# Side-chain changes in a minibinder directed at a plant dynein light chain

A methionine on a helix of dynein light chain, here from a flowering plant (Magnoliopsida), marks the site examined below. Positively charged side chains flank it, and an exposed strand edge runs alongside, offering backbone hydrogen bonds to a 72-residue minibinder.

Target sequence: MENRREGDAKGEKAPEPQEKQKRKTQEGCSASGGTAGVRASQGKVCIRAADMPAKMQMRAFRCAQEVLAGMPKLESKRLAQTLKKEFDSRCGPAWHCIVGTSFGSYVTHSLGGFLYFSIDKVHILLFKTAVERLEP

Starting binder sequence: MAFKYIPPDDPEEILKNHKVKEVRYRFKDEDELEEAWERIKEKYPDKILFAEVELGKEGGKEVIILTLYLRQ

Modelled complex:
């Protein structure tokens, strides 16, 4: 299979699935399996619902993982506050965040401003709403 | 482009009640993932039930692992 030297201007390089490496045994591809070759000390992120650019999602995941790693016991308000402040600062207001192990929710959000994910048993809902004029 | 993903059911219920195919992608960073996402969705139209993301390192380099759970 020739590669490397393909000078396609459009770069049709759709990333290839791990299926090519599958010829090894079944390790690393289990639905409940670990990711032994890429073991991070942080929990896996489960994306449960999203309307948000991928870069913003990754920012939320990294921020949440970093905060949780410094938290021997879950402090839901602290995690929620951190995520809200990060997103208000980086992406503009107004963001809202709810953190817990069990809750229901139903919210209205701005287009591209909605993310619901979990890390282990911690569920995190992060969403943006419209901001009114900032006149004093 | 928005990375949009809305599963039909709760992931735990999906895994409990259905057989799924697992497909994994590796990316060096968010830019690579974002560029690839539309093509991945086109490759599996209406087949993605839910997804998991793992942010880790391989050989000291950062890596993003995206695992898709596809309807059989």
């Amino acid at each position: 299979m020739e590669n490397r030297r393909e000078g396609d201007a459009k770069g049709e390089k759709a990333p290839e699935p791990q299926e090519k490496q599958k010829r090894k045994t079944q390790e690393g591809c289990s639905a409940s399996g670990g990711t032994a070759g890429v073991r991070a000390s942080q929990g896996k992120v489960c994306i449960r619902a999203a309307d948000m650019p991928a870069k913003m999602q990754m920012r939320a995941f990294r921020c949440a993982q970093e905060v949780l790693a410094g938290m021997p016991k879950l402090e839901s308000k602290r995690l929620a506050q951190t995520l809200k402040k990060e997103f208000d600062s980086r992406c503009g207001p107004a963001w809202h965040c709810i953190v817990g192990t069990s809750f229901g929710s139903y919210v209205t959000h701005s287009l591209g401003g909605f993310l619901y994910f979990s890390i282990d048993k911690v569920h995190i809902l992060l969403f943006k709403t419209a901001v009114e004029r900032l006149e004093p | 482009m928005a990375f949009k993903y809305i599963p039909p059911d709760d992931p735990e219920e999906i895994l409990k009640n259905h057989k799924v195919k697992e497909v994994r992608y590796r990316f060096k960073d968010e830019d690579e993932l974002e560029e690839a996402w539309e093509r991945i969705k086109e490759k599996y139209p209406d087949k993605i039930l839910f997804a998991e993301v793992e942010l880790g390192k391989e050989g000291g380099k950062e890596v993003i692992i995206l695992t898709l759970y596809l309807r059989q």

All structures and outcomes are computational, with each verdict resting on a predicted interface and not on an assay. Every change is made in the binder, and each variant is built on and compared with the reference, the best design so far.

## 1. Glu52→Asp

Binder Glu52, on the third strand, forms a salt bridge with target Lys44 and touches target Cys46. Once it is shortened to aspartate, binding is expected to stay level, and the starting design remains the reference. Asp52 still touches Lys44 but makes no salt bridge, suggesting that this pairing is dispensable.

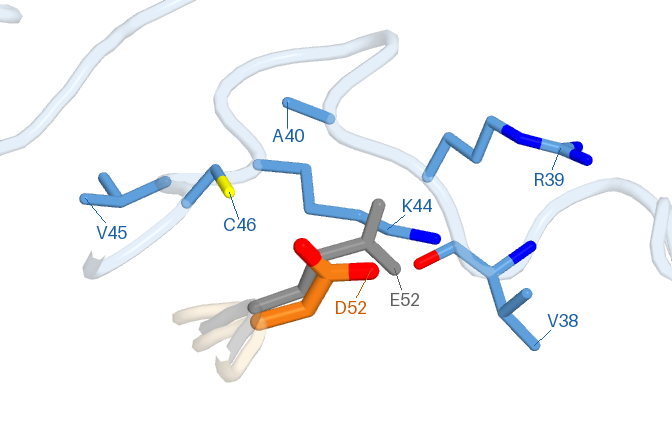
Glu52→Asp near target Lys44, Val45 and Cys46, with the old side chain gray, the new one orange and target residues blue. In every panel, a dashed line is a polar contact in that particular model; the text follows the consensus of the predictions, so the two can differ.

## 2. Ile64→Tyr

Binder Ile64, on the fourth strand, grazes target Met58. Assuming the binder acquires tyrosine here, the complex is predicted to be far less stable, and the change is dropped. No reliable binding arrangement emerges, perhaps because the ring is too bulky to fit beside the target helix.

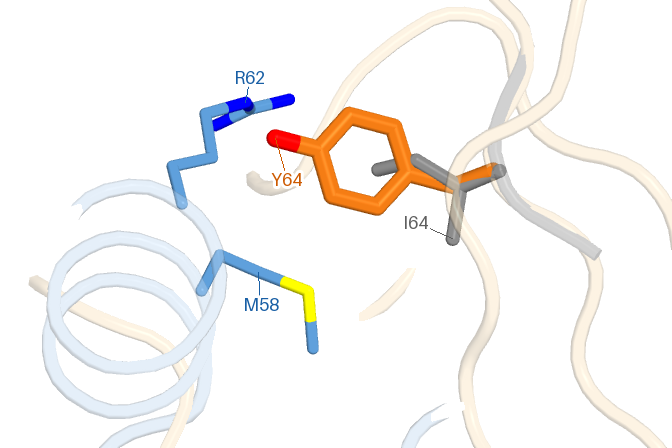
Ile64→Tyr, overlaid on the reference pose, with target Met58 and Arg62.

## 3. Lys57→Trp

Binder Lys57, on the third strand, only brushes target Gly37. With tryptophan, computed binding comes out about equal, so lysine stays. The ring finds no lasting partner, which suggests a peripheral position.

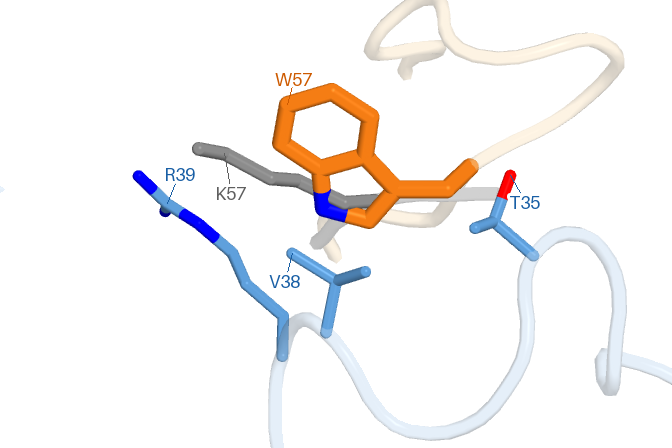
Lys57→Trp with target Thr35, Val38 and Arg39.

## 4. Ile40→Leu and Glu52→Asp

Binder Ile40, on the second helix, lightly touches target Pro15, while binder Glu52 pairs with target Lys44. The model suggests that leucine and aspartate together hinder recognition, and neither is kept. Leu40 has no stable contact, the salt bridge disappears and the binder shifts. Since Asp52 alone is neutral, the cost probably comes from Leu40 or the combination.

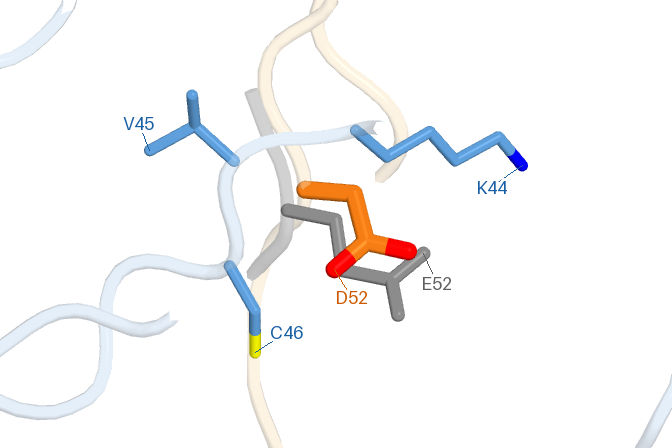
Glu52→Asp with target Lys44, Val45 and Cys46.

## 5. Leu55→Glu and Ile64→Phe

Binder Leu55, on the third strand, rests against target Met58 and Arg62, and binder Ile64 skims the same methionine. Modelled with the target, the double variant appears a far weaker binder and is discarded. It cannot be placed with confidence. A charge beside Met58 and another ring at position 64 are both plausible causes, but their effects are not separated.

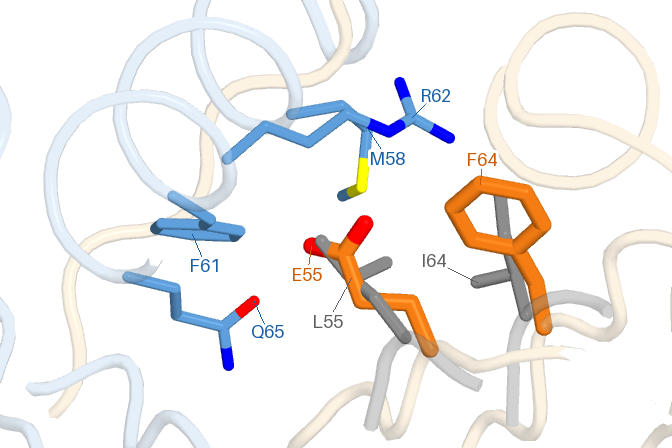
Leu55→Glu and Ile64→Phe, overlaid on the reference pose, with target Met58, Phe61, Arg62 and Gln65.

## 6. Phe27→His

Binder Phe27, on the second strand, has no persistent target contact. With histidine in its place, binding is expected to hold level, leaving the reference unchanged. The binder shifts, but His27 is equally unengaged, which may explain the tolerance.

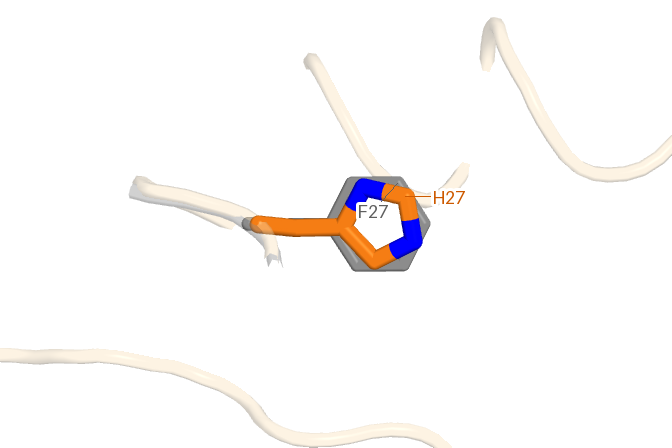
Phe27→His, with no target residue near enough to draw.

## 7. Glu34→Lys

Binder Glu34, on the second helix, lies against target Ala54. If its charge is reversed, the complex is predicted to be about as stable as before, and glutamate stays. Lys34 grazes target Ala50 and Met52. Binder Glu30 loses its salt bridge to target Arg62 while binder Phe3 gains a backbone hydrogen bond, so gains may offset losses.

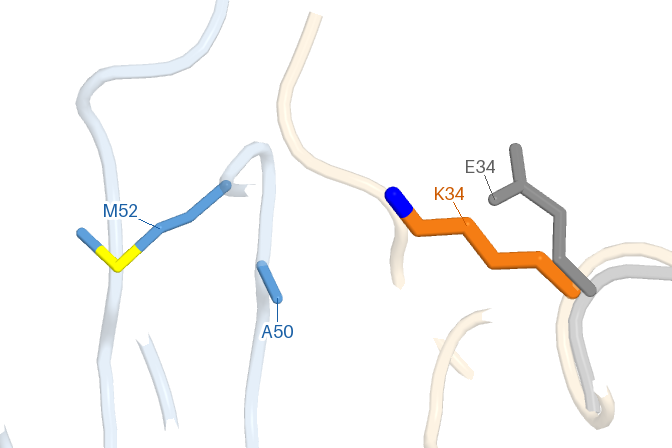
Glu34→Lys with target Ala50 and Met52.

## 8. Leu55→Met

Binder Leu55 presents a branched side chain to target Met58 and Arg62. With methionine, predicted binding comes out stronger, and this variant becomes the reference. Met55 keeps both partners, while binder Phe3 and Glu58 gain contacts with target Thr108 and Val38, respectively. A longer, flexible nonpolar chain may fit better against Met58 and the hydrocarbon stem of Arg62.

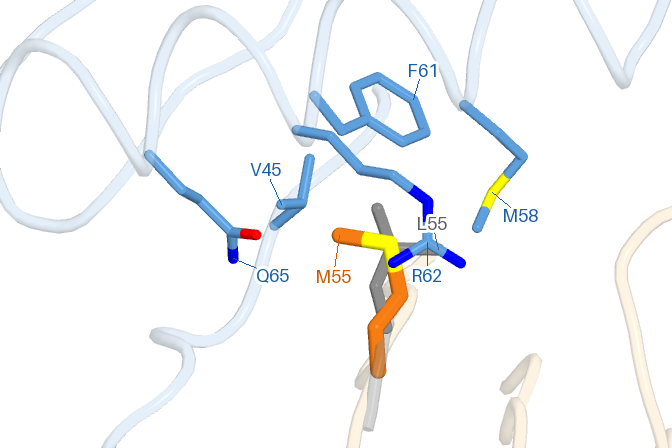
Leu55→Met with target Val45, Met58, Phe61 and Arg62.

## 9. Phe50→Ala

Binder Phe50, on the third strand, leans on target Cys46. The model suggests that trimming it to alanine hinders recognition, so the ring stays. Ala50 loses that contact, and the binder's first strand loses its hold on target Tyr106 and His109. The ring probably helps seat the binder along the strand edge.

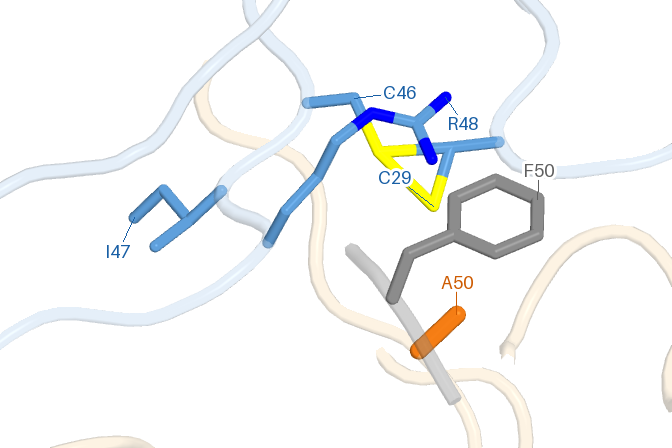
Phe50→Ala with target Cys29, Cys46, Ile47 and Arg48.

## 10. Asp31→Ile and Lys57→Met

Binder Asp31, on the second helix, forms a salt bridge with target Lys55, while binder Lys57 skims target Gly37. The modelled variant seems a weaker binder and is set aside. Neither new residue engages the target, and contacts with target Thr108 and His109 vanish. Because position 57 tolerates tryptophan, the lost salt bridge is the likelier cause, although it is not isolated.

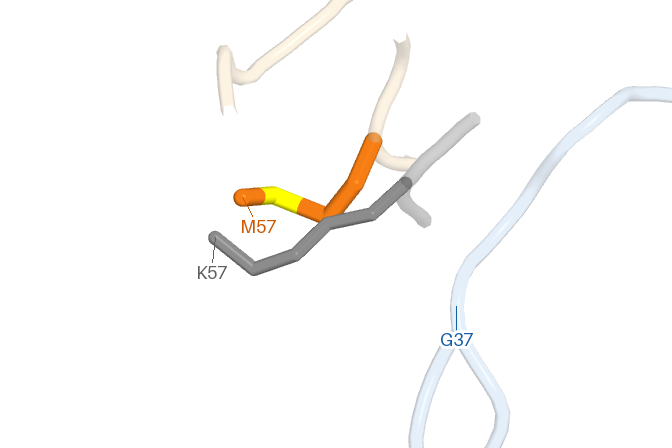
Lys57→Met with target Gly37.

## 11. Ala2→Val and Lys57→Ile

Binder Ala2, on the first strand, touches target His109 and shares a backbone hydrogen bond with it; binder Lys57 lies near target Gly37. Once both are changed, binding is expected to stay level, and the reference stands. Val2 preserves both interactions, and Ile57 bonds to the backbone of target Arg39. Such main-chain bonds probably depend little on side-chain identity.

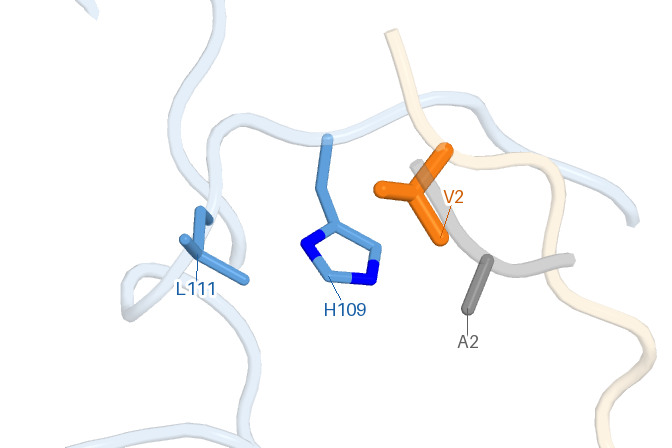
Ala2→Val with target His109 and Leu111.

## 12. Arg26→Phe

Binder Arg26, on the second strand, makes marginal contact with target Gln18. Assuming it becomes phenylalanine, the complex is predicted to be less stable, so arginine is retained. Phe26 finds no steady partner, and the shifted binder loses contacts with target Thr108 and His109. The local contacts do not explain the decline.

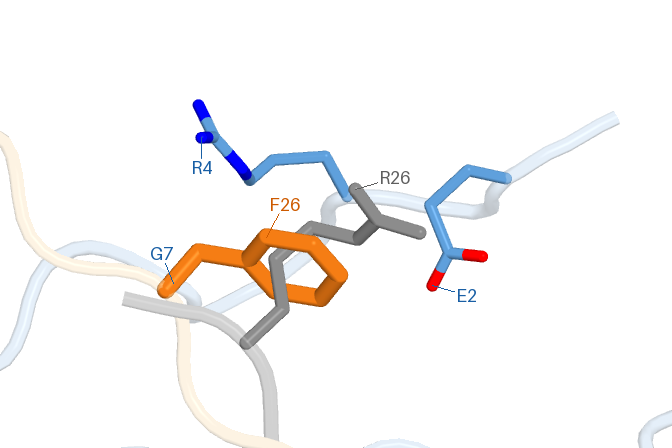
Arg26→Phe with target Glu2, Arg4 and Gly7.

## 13. Ile6→Val and Glu22→Asn

Binder Ile6, in a loop, bonds to the backbone of target Ser105 and touches target Phe114 and Tyr116. Binder Glu22, on the second strand, brushes target Arg23 and Thr25. With both changes, computed binding comes out about equal, and neither is adopted. Both positions disengage. The Thr108 and His109 contacts lost in variants 10 and 12 disappear too, so that loss alone is unlikely to explain those declines.

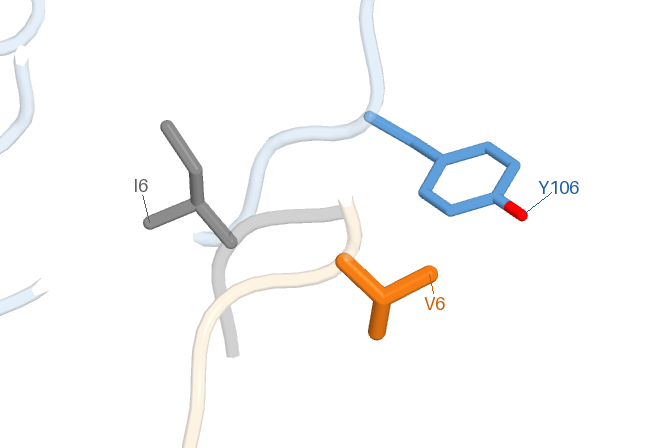
Ile6→Val with target Tyr106.

## 14. Asp31→Pro

Proline replaces binder Asp31, the salt-bridge partner of target Lys55. The model suggests that this greatly hinders recognition, and the change is rejected. No dependable pose is found. Like isoleucine, proline removes the charge, but it also constrains the backbone and may distort the second helix.

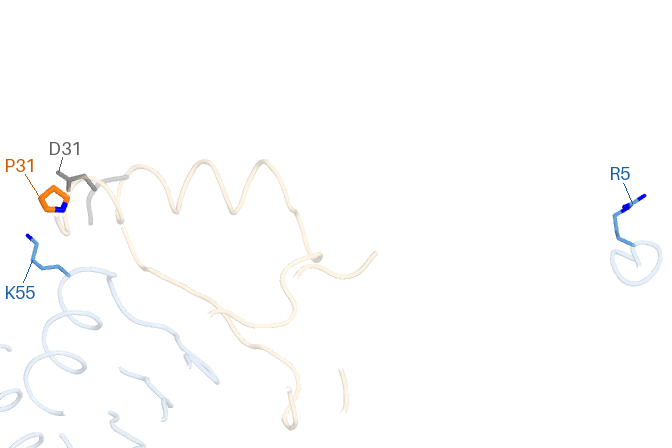
Asp31→Pro with target Arg5 and Lys55.

## 15. Tyr5→Glu and Pro45→Arg

Both positions lie in binder loops, Tyr5 against target Tyr106 and Pro45 without a regular partner. In the modelled complex, the variant appears a stronger binder and becomes the reference. Glu5 still touches Tyr106, Arg45 remains unengaged, and binder Ala2 loses its packing against target His109. These contacts do not explain the gain, and neither change can take sole credit.

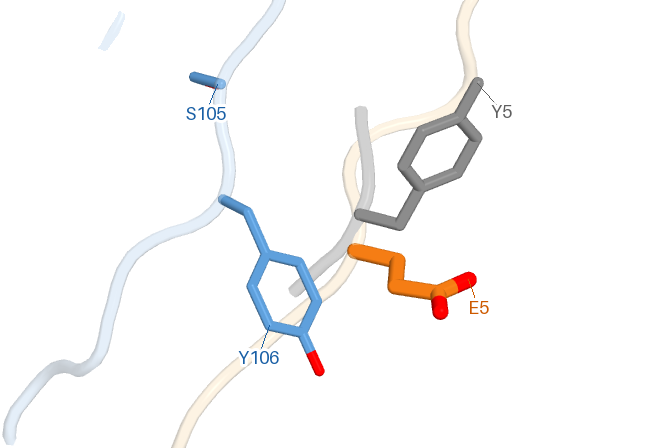
Tyr5→Glu with target Ser105 and Tyr106.

## 16. Glu54→Arg and Glu58→Leu

On the binder's third strand, Glu54 forms a salt bridge with target Lys44, and Glu58 grazes target Gly37. Once both are replaced, binding is expected to remain level, so the glutamates stay. Arg54 touches Lys44 despite their like charges, while Leu58 makes no lasting contact. New packing of binder Glu34 against target Pro53 and Ala54 may compensate.

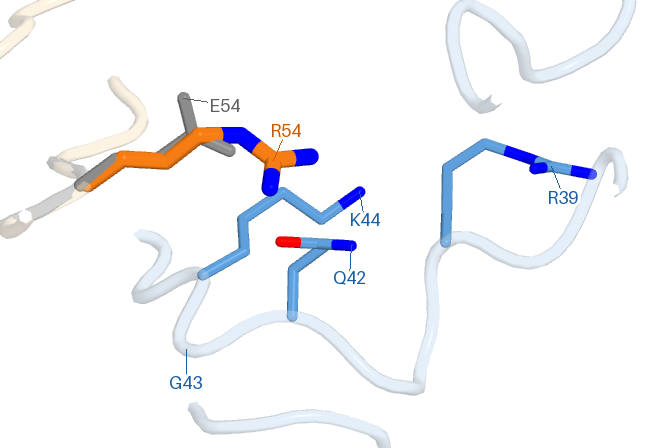
Glu54→Arg with target Arg39, Gln42, Gly43 and Lys44.

## 17. Glu5→Gln

Binder Glu5 rests on target Tyr106. If the binder acquires glutamine here, the complex is predicted to be about as stable, and Glu5 is retained. Gln5 keeps the contact, and binder Met55 gains hydrogen bonds to target Ser41. A negative charge at position 5 thus seems unnecessary.

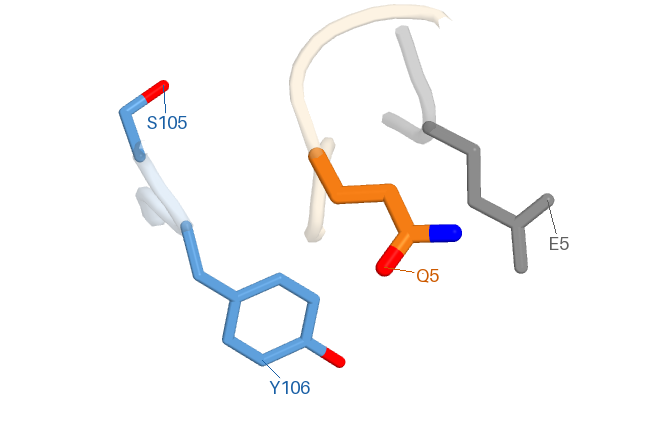
Glu5→Gln with target Ser105 and Tyr106.

## 18. Gly56→Ala

Binder Gly56, on the third strand, just reaches target Ala40. With alanine, predicted binding comes out stronger, and the change is carried forward. The binder shifts, yet Ala56 has no consistent target contact to explain the gain. Replacing flexible glycine may steady the strand beside binder Met55.

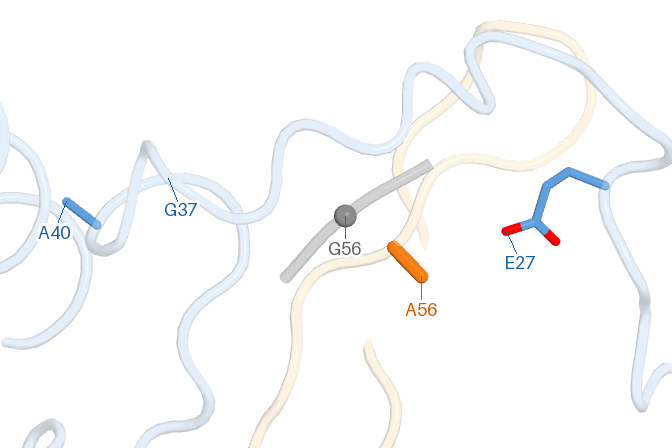
Gly56→Ala with target Glu27, Gly37 and Ala40.

## The final design and what the target favors

The best design is variant 18, which carries Tyr5→Glu, Pro45→Arg, Leu55→Met and Gly56→Ala. It is predicted to bind far better than the starting design, with a confidently modelled interface.

Final binder sequence: MAFKEIPPDDPEEILKNHKVKEVRYRFKDEDELEEAWERIKEKYRDKILFAEVEMAKEGGKEVIILTLYLRQ

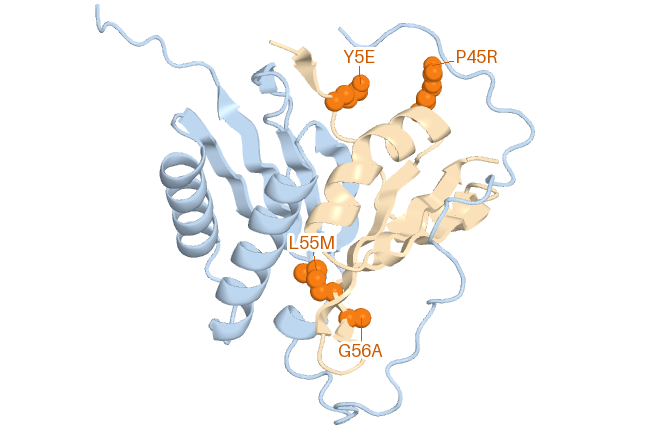
The final complex, with the target pale blue, the binder pale orange and side chains that differ from the start as orange spheres.

The predictions favor a binder that pairs with the target's strand edge and covers the neighboring helix with nonpolar side chains. Binder Ala51 and Val53, neither varied here, bond to the backbones of target Ile47 and Val45, while binder Leu33, Val53, Met55 and Ile64 surround target Met58. In the binder, methionine is preferred to leucine at position 55, phenylalanine to alanine at 50, and alanine to glycine at 56.

Around this core, binder Asp31 pairs with target Lys55, and binder Glu30 and Glu62 with target Arg62. An acidic side chain at position 31 appears worth keeping, whereas individual salt bridges to target Lys44 seem expendable. The binder's first residues lie along target Tyr106, Thr108 and His109 and tolerate conservative changes.

The predictions argue against proline at binder position 31, tyrosine at 64 and phenylalanine at 26. With less certainty, because they occur only in paired changes, they also disfavor isoleucine at 31, leucine at 40, glutamate at 55 and phenylalanine at 64.